User: How can a binder grip a helical surface where aromatic and aliphatic side chains lie among charges of both signs? The target is a DUF3310 domain-containing protein from Collinsella, and the design is an 86-residue minibinder.

Target: MVDDSNVTAPPHYAGDGTVECRRAQLSMSAGYDRAACPSCVAHWALTAVKYLWRAPLKNGLQDYRKAREYLDYIIDYMEDEH

Starting binder: DDSNLSRSARRRILRRAYRAVSELAARLEQRLQQAREAGDEDAADDLQIKVRISQGFVAEFESGGVSIREARRIRQVVQELRDELQ

Predicted structure:
């Protein structure tokens, strides 16, 4: 049961109340920036994580399909570079 | 097929993408400053992520290494970020 009394983010992004999806994305973003990752790849990866994070709490299978779509963008990009 | 584009068409595509990225970056930076001044930490975190992405695109164009295929991908990402700001 989701307790909404102390959550500052939507329930499907709140996590355990200490690490929320947005804060995890911010941390991941810093790591990608340090690695000089192409910014398209960083965007697609962060977006895929959002869909994976929320899938069982919001749109289920549809969100997993969206995550796959964004991973495919990354894979296609990296294959083009090789 | 990008291999058949004229030199002038390539320049137009790259110029348009660079302008779009620059305009988005400026808008995001303004929104980030506004969120920070308002004390809206959630909005600021979201906007910081978007600012990093858009500033990365600007740097990539300014380095001169963006292909036509990459510019089209960047324009798609720019549109996604614009839609999220609405």
């Amino acid at each position: 049961m989701v307790d909404d009394s102390n959550v500052t983010a939507p329930p499907h992004y709140a996590g355990d109340g200490t690490v929320e999806c947005r804060r995890a994305q911010l941390s991941m973003s810093a790591g990608y920036d340090r690695a000089a990752c192409p910014s398209c790849v960083a965007h697609w990866a962060l977006t895929a994580v959002k869909y994976l994070w929320r899938a069982p709490l919001k749109n289920g299978l549809q969100d997993y399909r969206k995550a796959r779509e964004y991973l495919d963008y990354i894979i296609d990009y990296m294959e083009d570079e090789h | 097929d990008d291999s058949n584009l004229s030199r002038s068409a390539r320049r137009r595509i790259l110029r348009r993408a660079y302008r779009a990225v620059s305009e988005l970056a400026a808008r995001l930076e303004q929104r980030l400053q506004q969120a920070r001044e308002a004390g809206d930490e959630d909005a600021a975190d979201d906007l910081q992520i978007k600012v990093r992405i858009s500033q990365g695109f600007v740097a990539e164009f300014e380095s001169g290494g963006v292909s036509i295929r990459e510019a089209r991908r960047i324009r798609q990402v720019v549109q996604e970020l614009r839609d999220e700001l609405q």

Reply: It has to cover nonpolar surface while leaving polar groups with partners or access to water. Initially, binder helix 2 runs past target Arg22, Leu26 and Ser39, while helix 3 faces target His43, Trp44 and Tyr77. Every structure here, and every gain, loss or neutral result, is computed rather than measured. Each trial is compared with the reference, the best design so far.

User: What does Arg73Lys/Leu81Ala do in helix 3?

Reply: It ranks far worse. Binder Arg73 lies against target Trp44 and Tyr77 and forms a salt bridge with Asp80; lysine keeps only Trp44. Alanine gives up binder Leu81's faint contact with target His43. This trial cannot divide the blame between the changes.

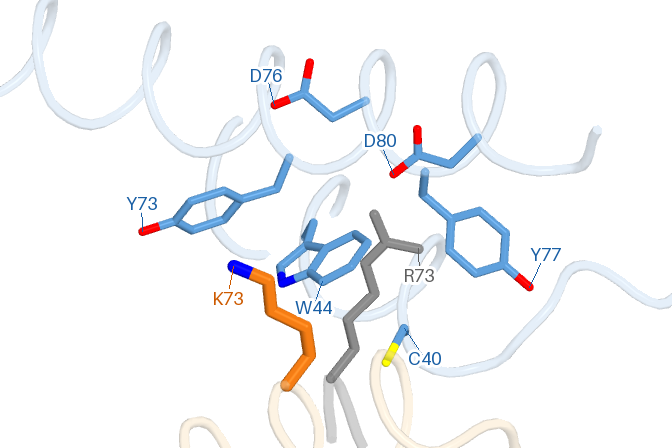
Arg73Lys near target Trp44, Tyr77 and Asp80, with the old side chain gray, the new one orange and target residues blue. Each close-up shows one of several predicted models, with close polar atoms joined by dashes; the text follows the consensus of the predictions, so the two can differ.

User: And Glu80Tyr, on the same helix?

Reply: That is a predicted loss. The glutamate hydrogen-bonds to target His43 and Tyr70. Tyrosine rests against both and Thr47, but bonds instead to target Lys50, which also gains a salt bridge with binder Glu84. The original hydrogen bonds seem worth more than these additions.

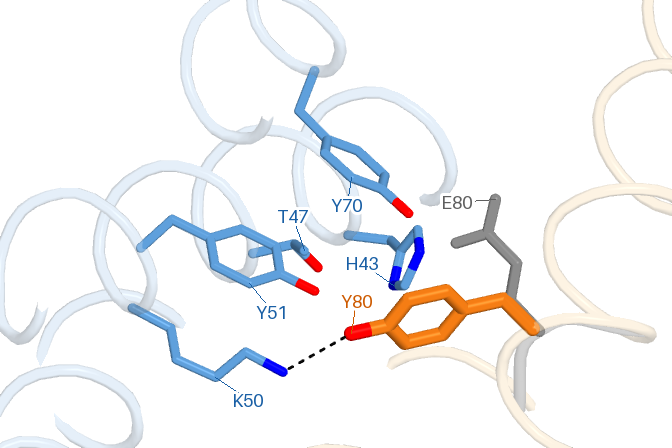
Glu80Tyr with target His43, Thr47, Lys50 and Tyr70.

User: What about Ile49Val/Glu60Met in helix 2?

Reply: The pair is predicted to be harmless but no better, so the reference stays. Valine retains target Leu26 and trades Gln25 for Ser29. Methionine loses the glutamate's hydrogen bonds to target Ser39, while the backbone of binder Ile53 gains one there, possibly compensating.

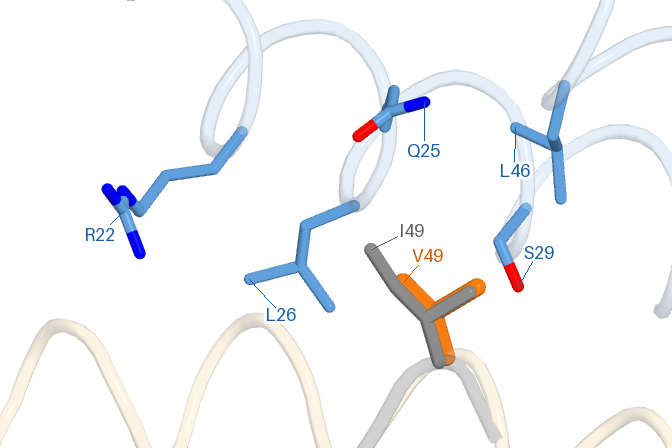
Ile49Val with target Gln25, Leu26 and Ser29.

User: How does Val77Tyr fare?

Reply: It brings a large predicted loss. This helix 3 valine nestles against target His43 and Trp44. The tyrosine variant cannot be placed reliably, so its contacts are unknown; the ring may simply be too big.

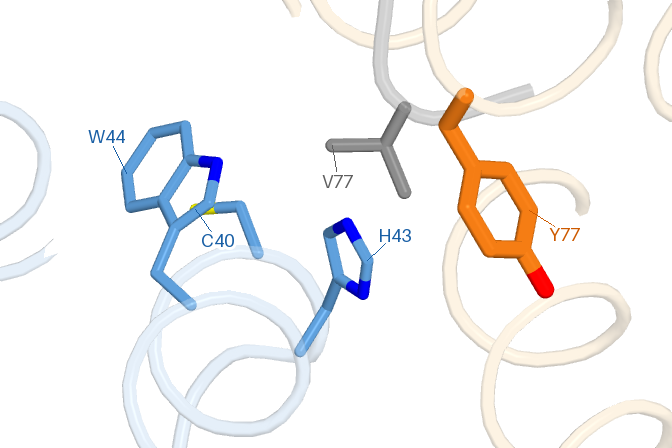
Val77Tyr with target Cys40, His43 and Trp44.

User: What happens with Glu41Arg/Arg52Trp in helix 2?

Reply: It ranks better and becomes the reference. Binder position 41, previously without a steady partner, forms a salt bridge with target Glu20. Binder Arg52 hydrogen-bonds to target Ser29 and the Leu26 backbone; tryptophan instead spreads across target Ser29, Tyr32, Asp33, Ala42 and Leu46, hydrogen-bonding to Asp33. A broad ring with an NH donor plausibly suits this partly polar patch, though neither change is tested alone.

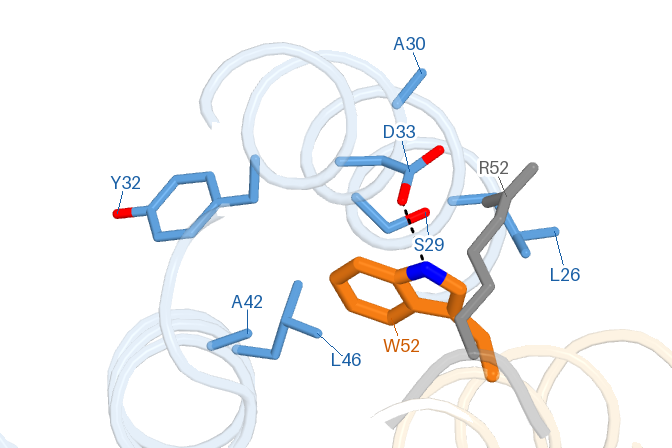
Arg52Trp with target Ser29, Tyr32, Asp33, Ala42 and Leu46.

User: And Ile49Phe, a helical turn from binder Trp52?

Reply: It is predicted to be harmful. Phenylalanine keeps the isoleucine's contacts with target Gln25 and Leu26 and reaches Leu46. Meanwhile, binder Trp52 loses target Leu46, and binder Ile53 loses target Ala42, suggesting that the ring crowds its neighbors.

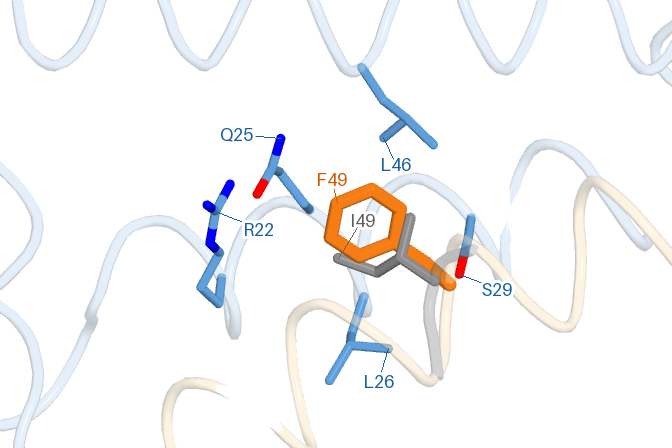
Ile49Phe with target Gln25, Leu26 and Leu46.

User: What does Glu23Arg/Asp46Ser do?

Reply: The design ranks far worse. Binder position 23, in helix 1, has no lasting target contact either way. In helix 2, serine only grazes target Arg22, where aspartate forms a salt bridge, and binder Arg41 loses target Glu20. Removing the acid is a plausible cause, but both changes make the binder more positive, and either could matter.

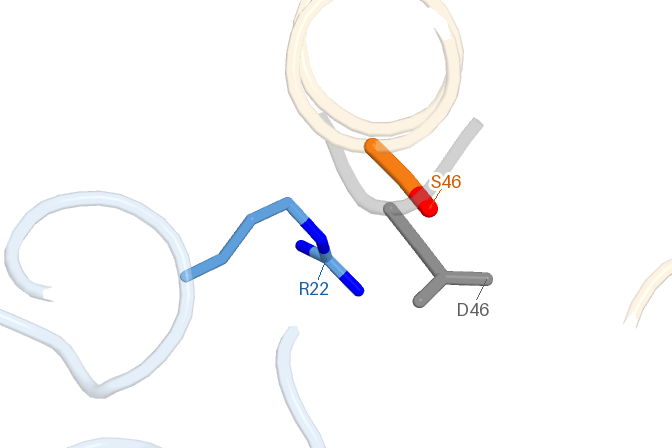
Asp46Ser beside target Arg22.

User: How about Gln76Met in helix 3?

Reply: The predicted effect is neutral. Methionine reaches target Trp44, which glutamine does not steadily touch, but the extra contact brings no clear benefit and the change is not kept.

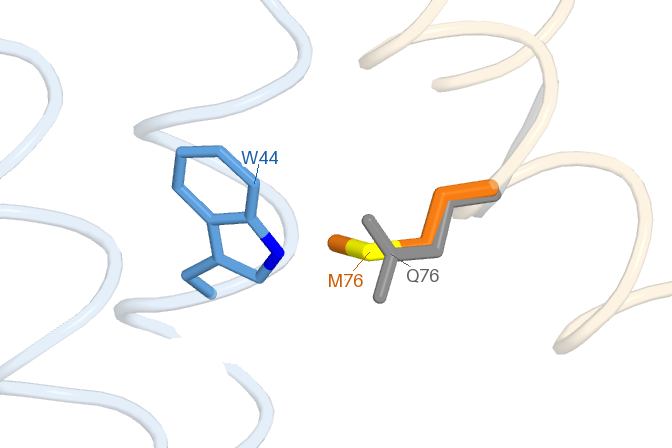
Gln76Met beside target Trp44.

User: And Gln30Arg/Val58Ile?

Reply: It ranks about the same, leaving the reference in place. These positions, in helices 1 and 2, engage the target neither before nor after. Binder Arg73 slips off target Trp44 at no evident cost.

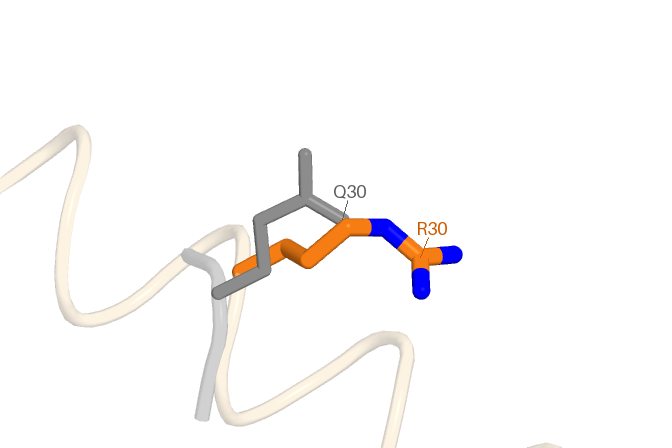
Gln30Arg, with no target residue close enough to draw.

User: What comes of Asp45Leu/Glu84Gln?

Reply: Neither a gain nor a loss is predicted, and the pair is dropped. In helix 2, leucine stays against target Arg22 but gives up Leu26 and the salt bridge to Arg23. It also removes a negative charge near target Glu20, perhaps offsetting that. In helix 3, glutamine loses only a marginal contact with target Lys50.

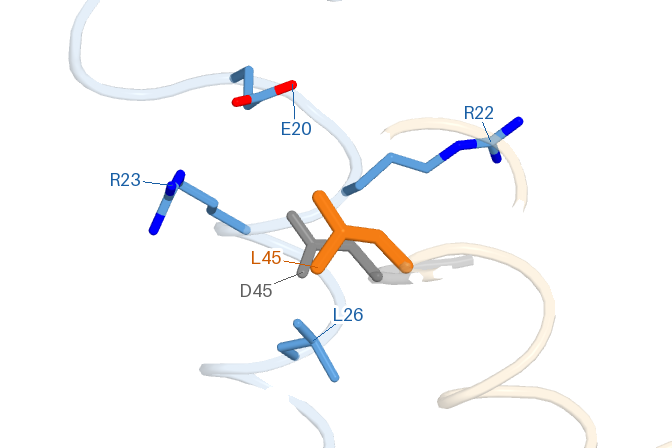
Asp45Leu with target Glu20, Arg22, Arg23 and Leu26.

User: What about Arg73Leu?

Reply: It is predicted to be harmless, though it is not adopted. Leucine preserves the contacts with target Trp44 and Tyr77 without the salt bridge to Asp80. Covering those rings therefore seems more important here than charge, consistent with the earlier lysine variant losing target Tyr77.

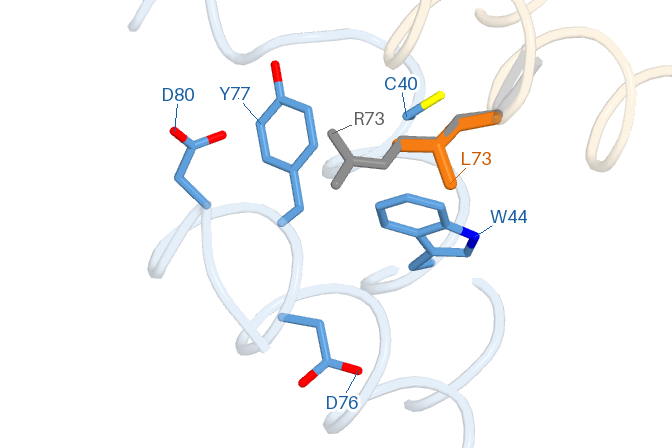
Arg73Leu with target Trp44, Tyr77 and Asp80.

User: How does Glu60Ile fare?

Reply: The predicted loss is large. Glutamate hydrogen-bonds to the backbone and side chain of target Ser39, whereas isoleucine finds no steady partner. Yet methionine loses those bonds harmlessly in the earlier pair, so they cannot be the whole explanation. Isoleucine's branching near the backbone may suit this part of helix 2 poorly.

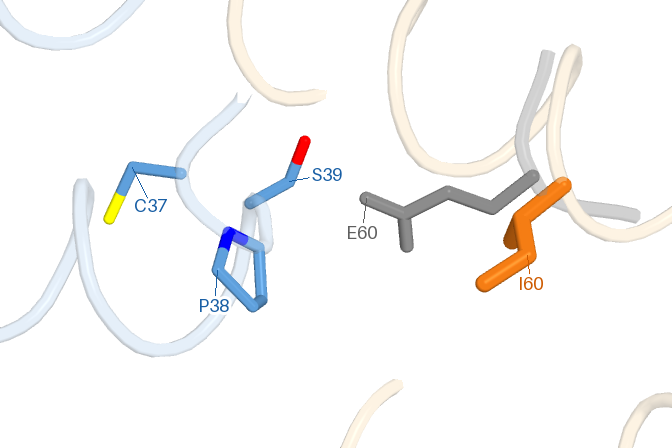
Glu60Ile with target Cys37, Pro38 and Ser39.

User: And Ile49Val/Ile74Tyr?

Reply: This pair ranks far worse. Valine keeps target Leu26 but loses Gln25, and binder Trp52 parts from target Leu46. In helix 3, tyrosine presses against target Cys40, which isoleucine only brushes. Valine's earlier tolerance casts suspicion on the tyrosine's bulk, but that trial has a different companion change and lacks Trp52.

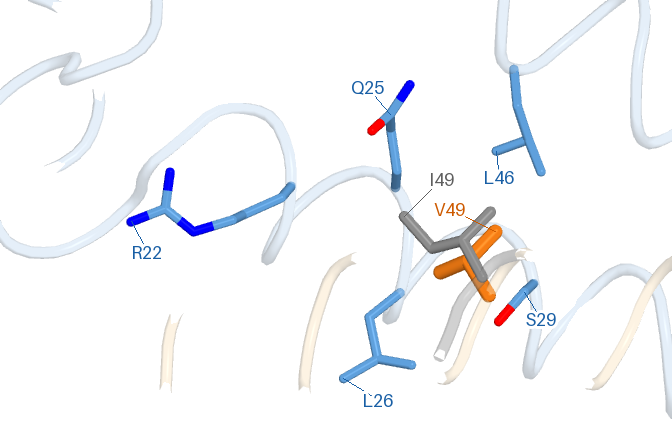
Ile49Val with target Gln25, Leu26 and Leu46.

User: What does Asp46Glu/Gln48Val do in helix 2?

Reply: It ranks about level with the reference, which stays. Glutamate maintains the salt bridge to target Arg22, and valine takes over glutamine's contact with target Leu26. Binder Arg41 loses its bridge to target Glu20, hinting that this pairing is dispensable.

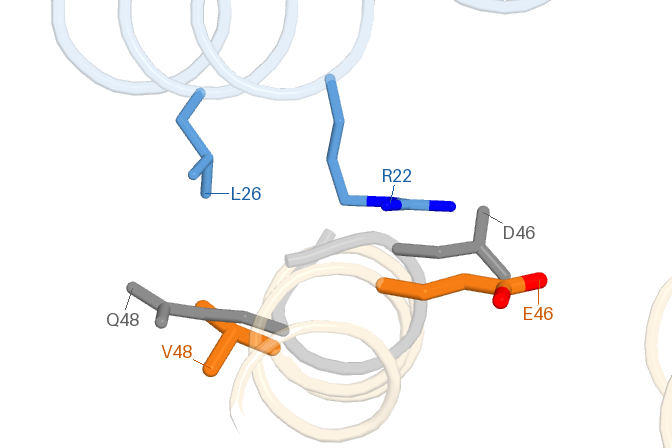
Asp46Glu/Gln48Val with target Arg22 and Leu26.

User: What happens with Leu81Ser?

Reply: It is predicted to be harmful. Leucine only skims target His43, and serine makes no steady contact, so the interface explains little. Leucine may support helix 3 or its packing within the binder, which would also fit the loss in the pair containing Leu81Ala.

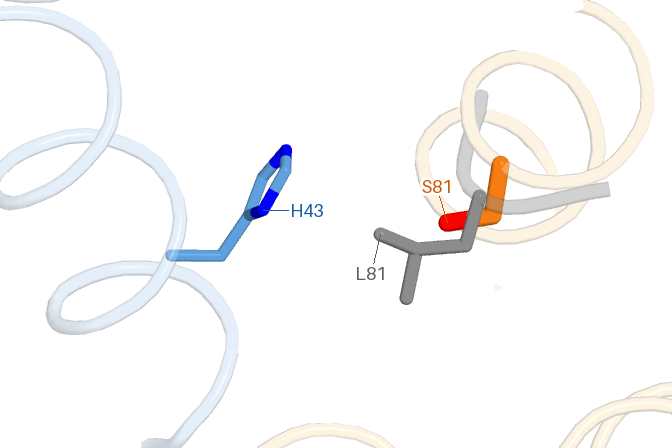
Leu81Ser beside target His43.

User: And Glu70Asp in helix 3?

Reply: This is a predicted gain, and it joins the reference. The shorter acid still touches target Tyr77, but its hydrogen bond moves from that residue to target His82. Binder Arg69 and Arg73 both gain salt bridges to target Asp76, although binder Trp52 loses target Leu46. The shorter reach may let this stretch of helix settle more favorably.

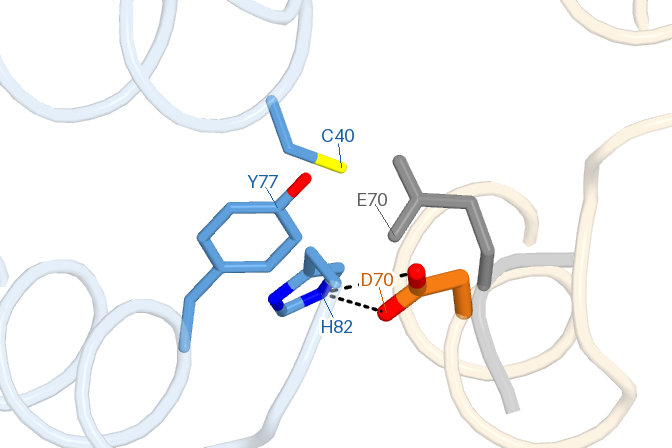
Glu70Asp with target Cys40, Tyr77 and His82.

User: Which design is best overall?

Reply: The one carrying Glu41Arg/Arg52Trp/Glu70Asp. It ranks better than the start, and its interface is predicted with confidence.

Final binder: DDSNLSRSARRRILRRAYRAVSELAARLEQRLQQAREAGDRDAADDLQIKVWISQGFVAEFESGGVSIRDARRIRQVVQELRDELQ

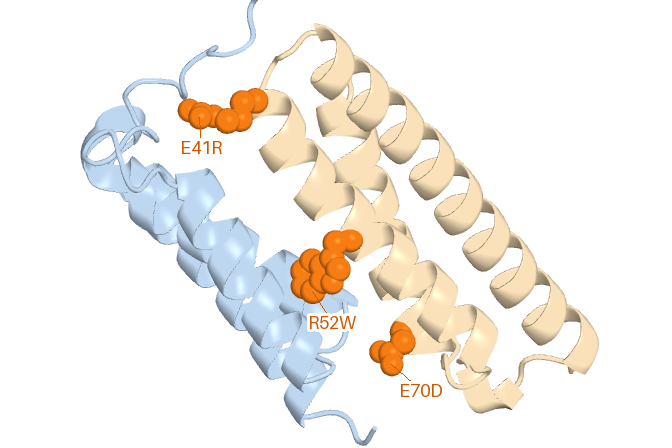
The final complex, with the target pale blue, the binder pale orange and the Glu41Arg/Arg52Trp/Glu70Asp side chains as orange spheres.

User: What does this target want from a binder?

Reply: On binder helix 2, the predictions favor acids at 42 and 46 facing target Arg22, with either aspartate or glutamate serving at 46. They favor a modest aliphatic residue at 49 against target Leu26 and, judging from a paired change, tryptophan at 52 beside target Tyr32 and Asp33. Binder Ile53 and Phe57 cover the target from Ser39 to His43, though neither is varied, and binder Glu60 bonds to target Ser39.

On helix 3, they favor aspartate at 70 near target His82, arginine or leucine at 73 across target Trp44 and Tyr77, compact valine at 77, and glutamate at 80 for target His43 and Tyr70. Binder Leu81 is worth keeping despite its slight contact.

They disfavor phenylalanine at binder position 49, isoleucine at 60, tyrosine at 77 or 80, and serine at 81. With less certainty, because the evidence comes from pairs, they also argue against tyrosine at 74 and against removing the acid at 46.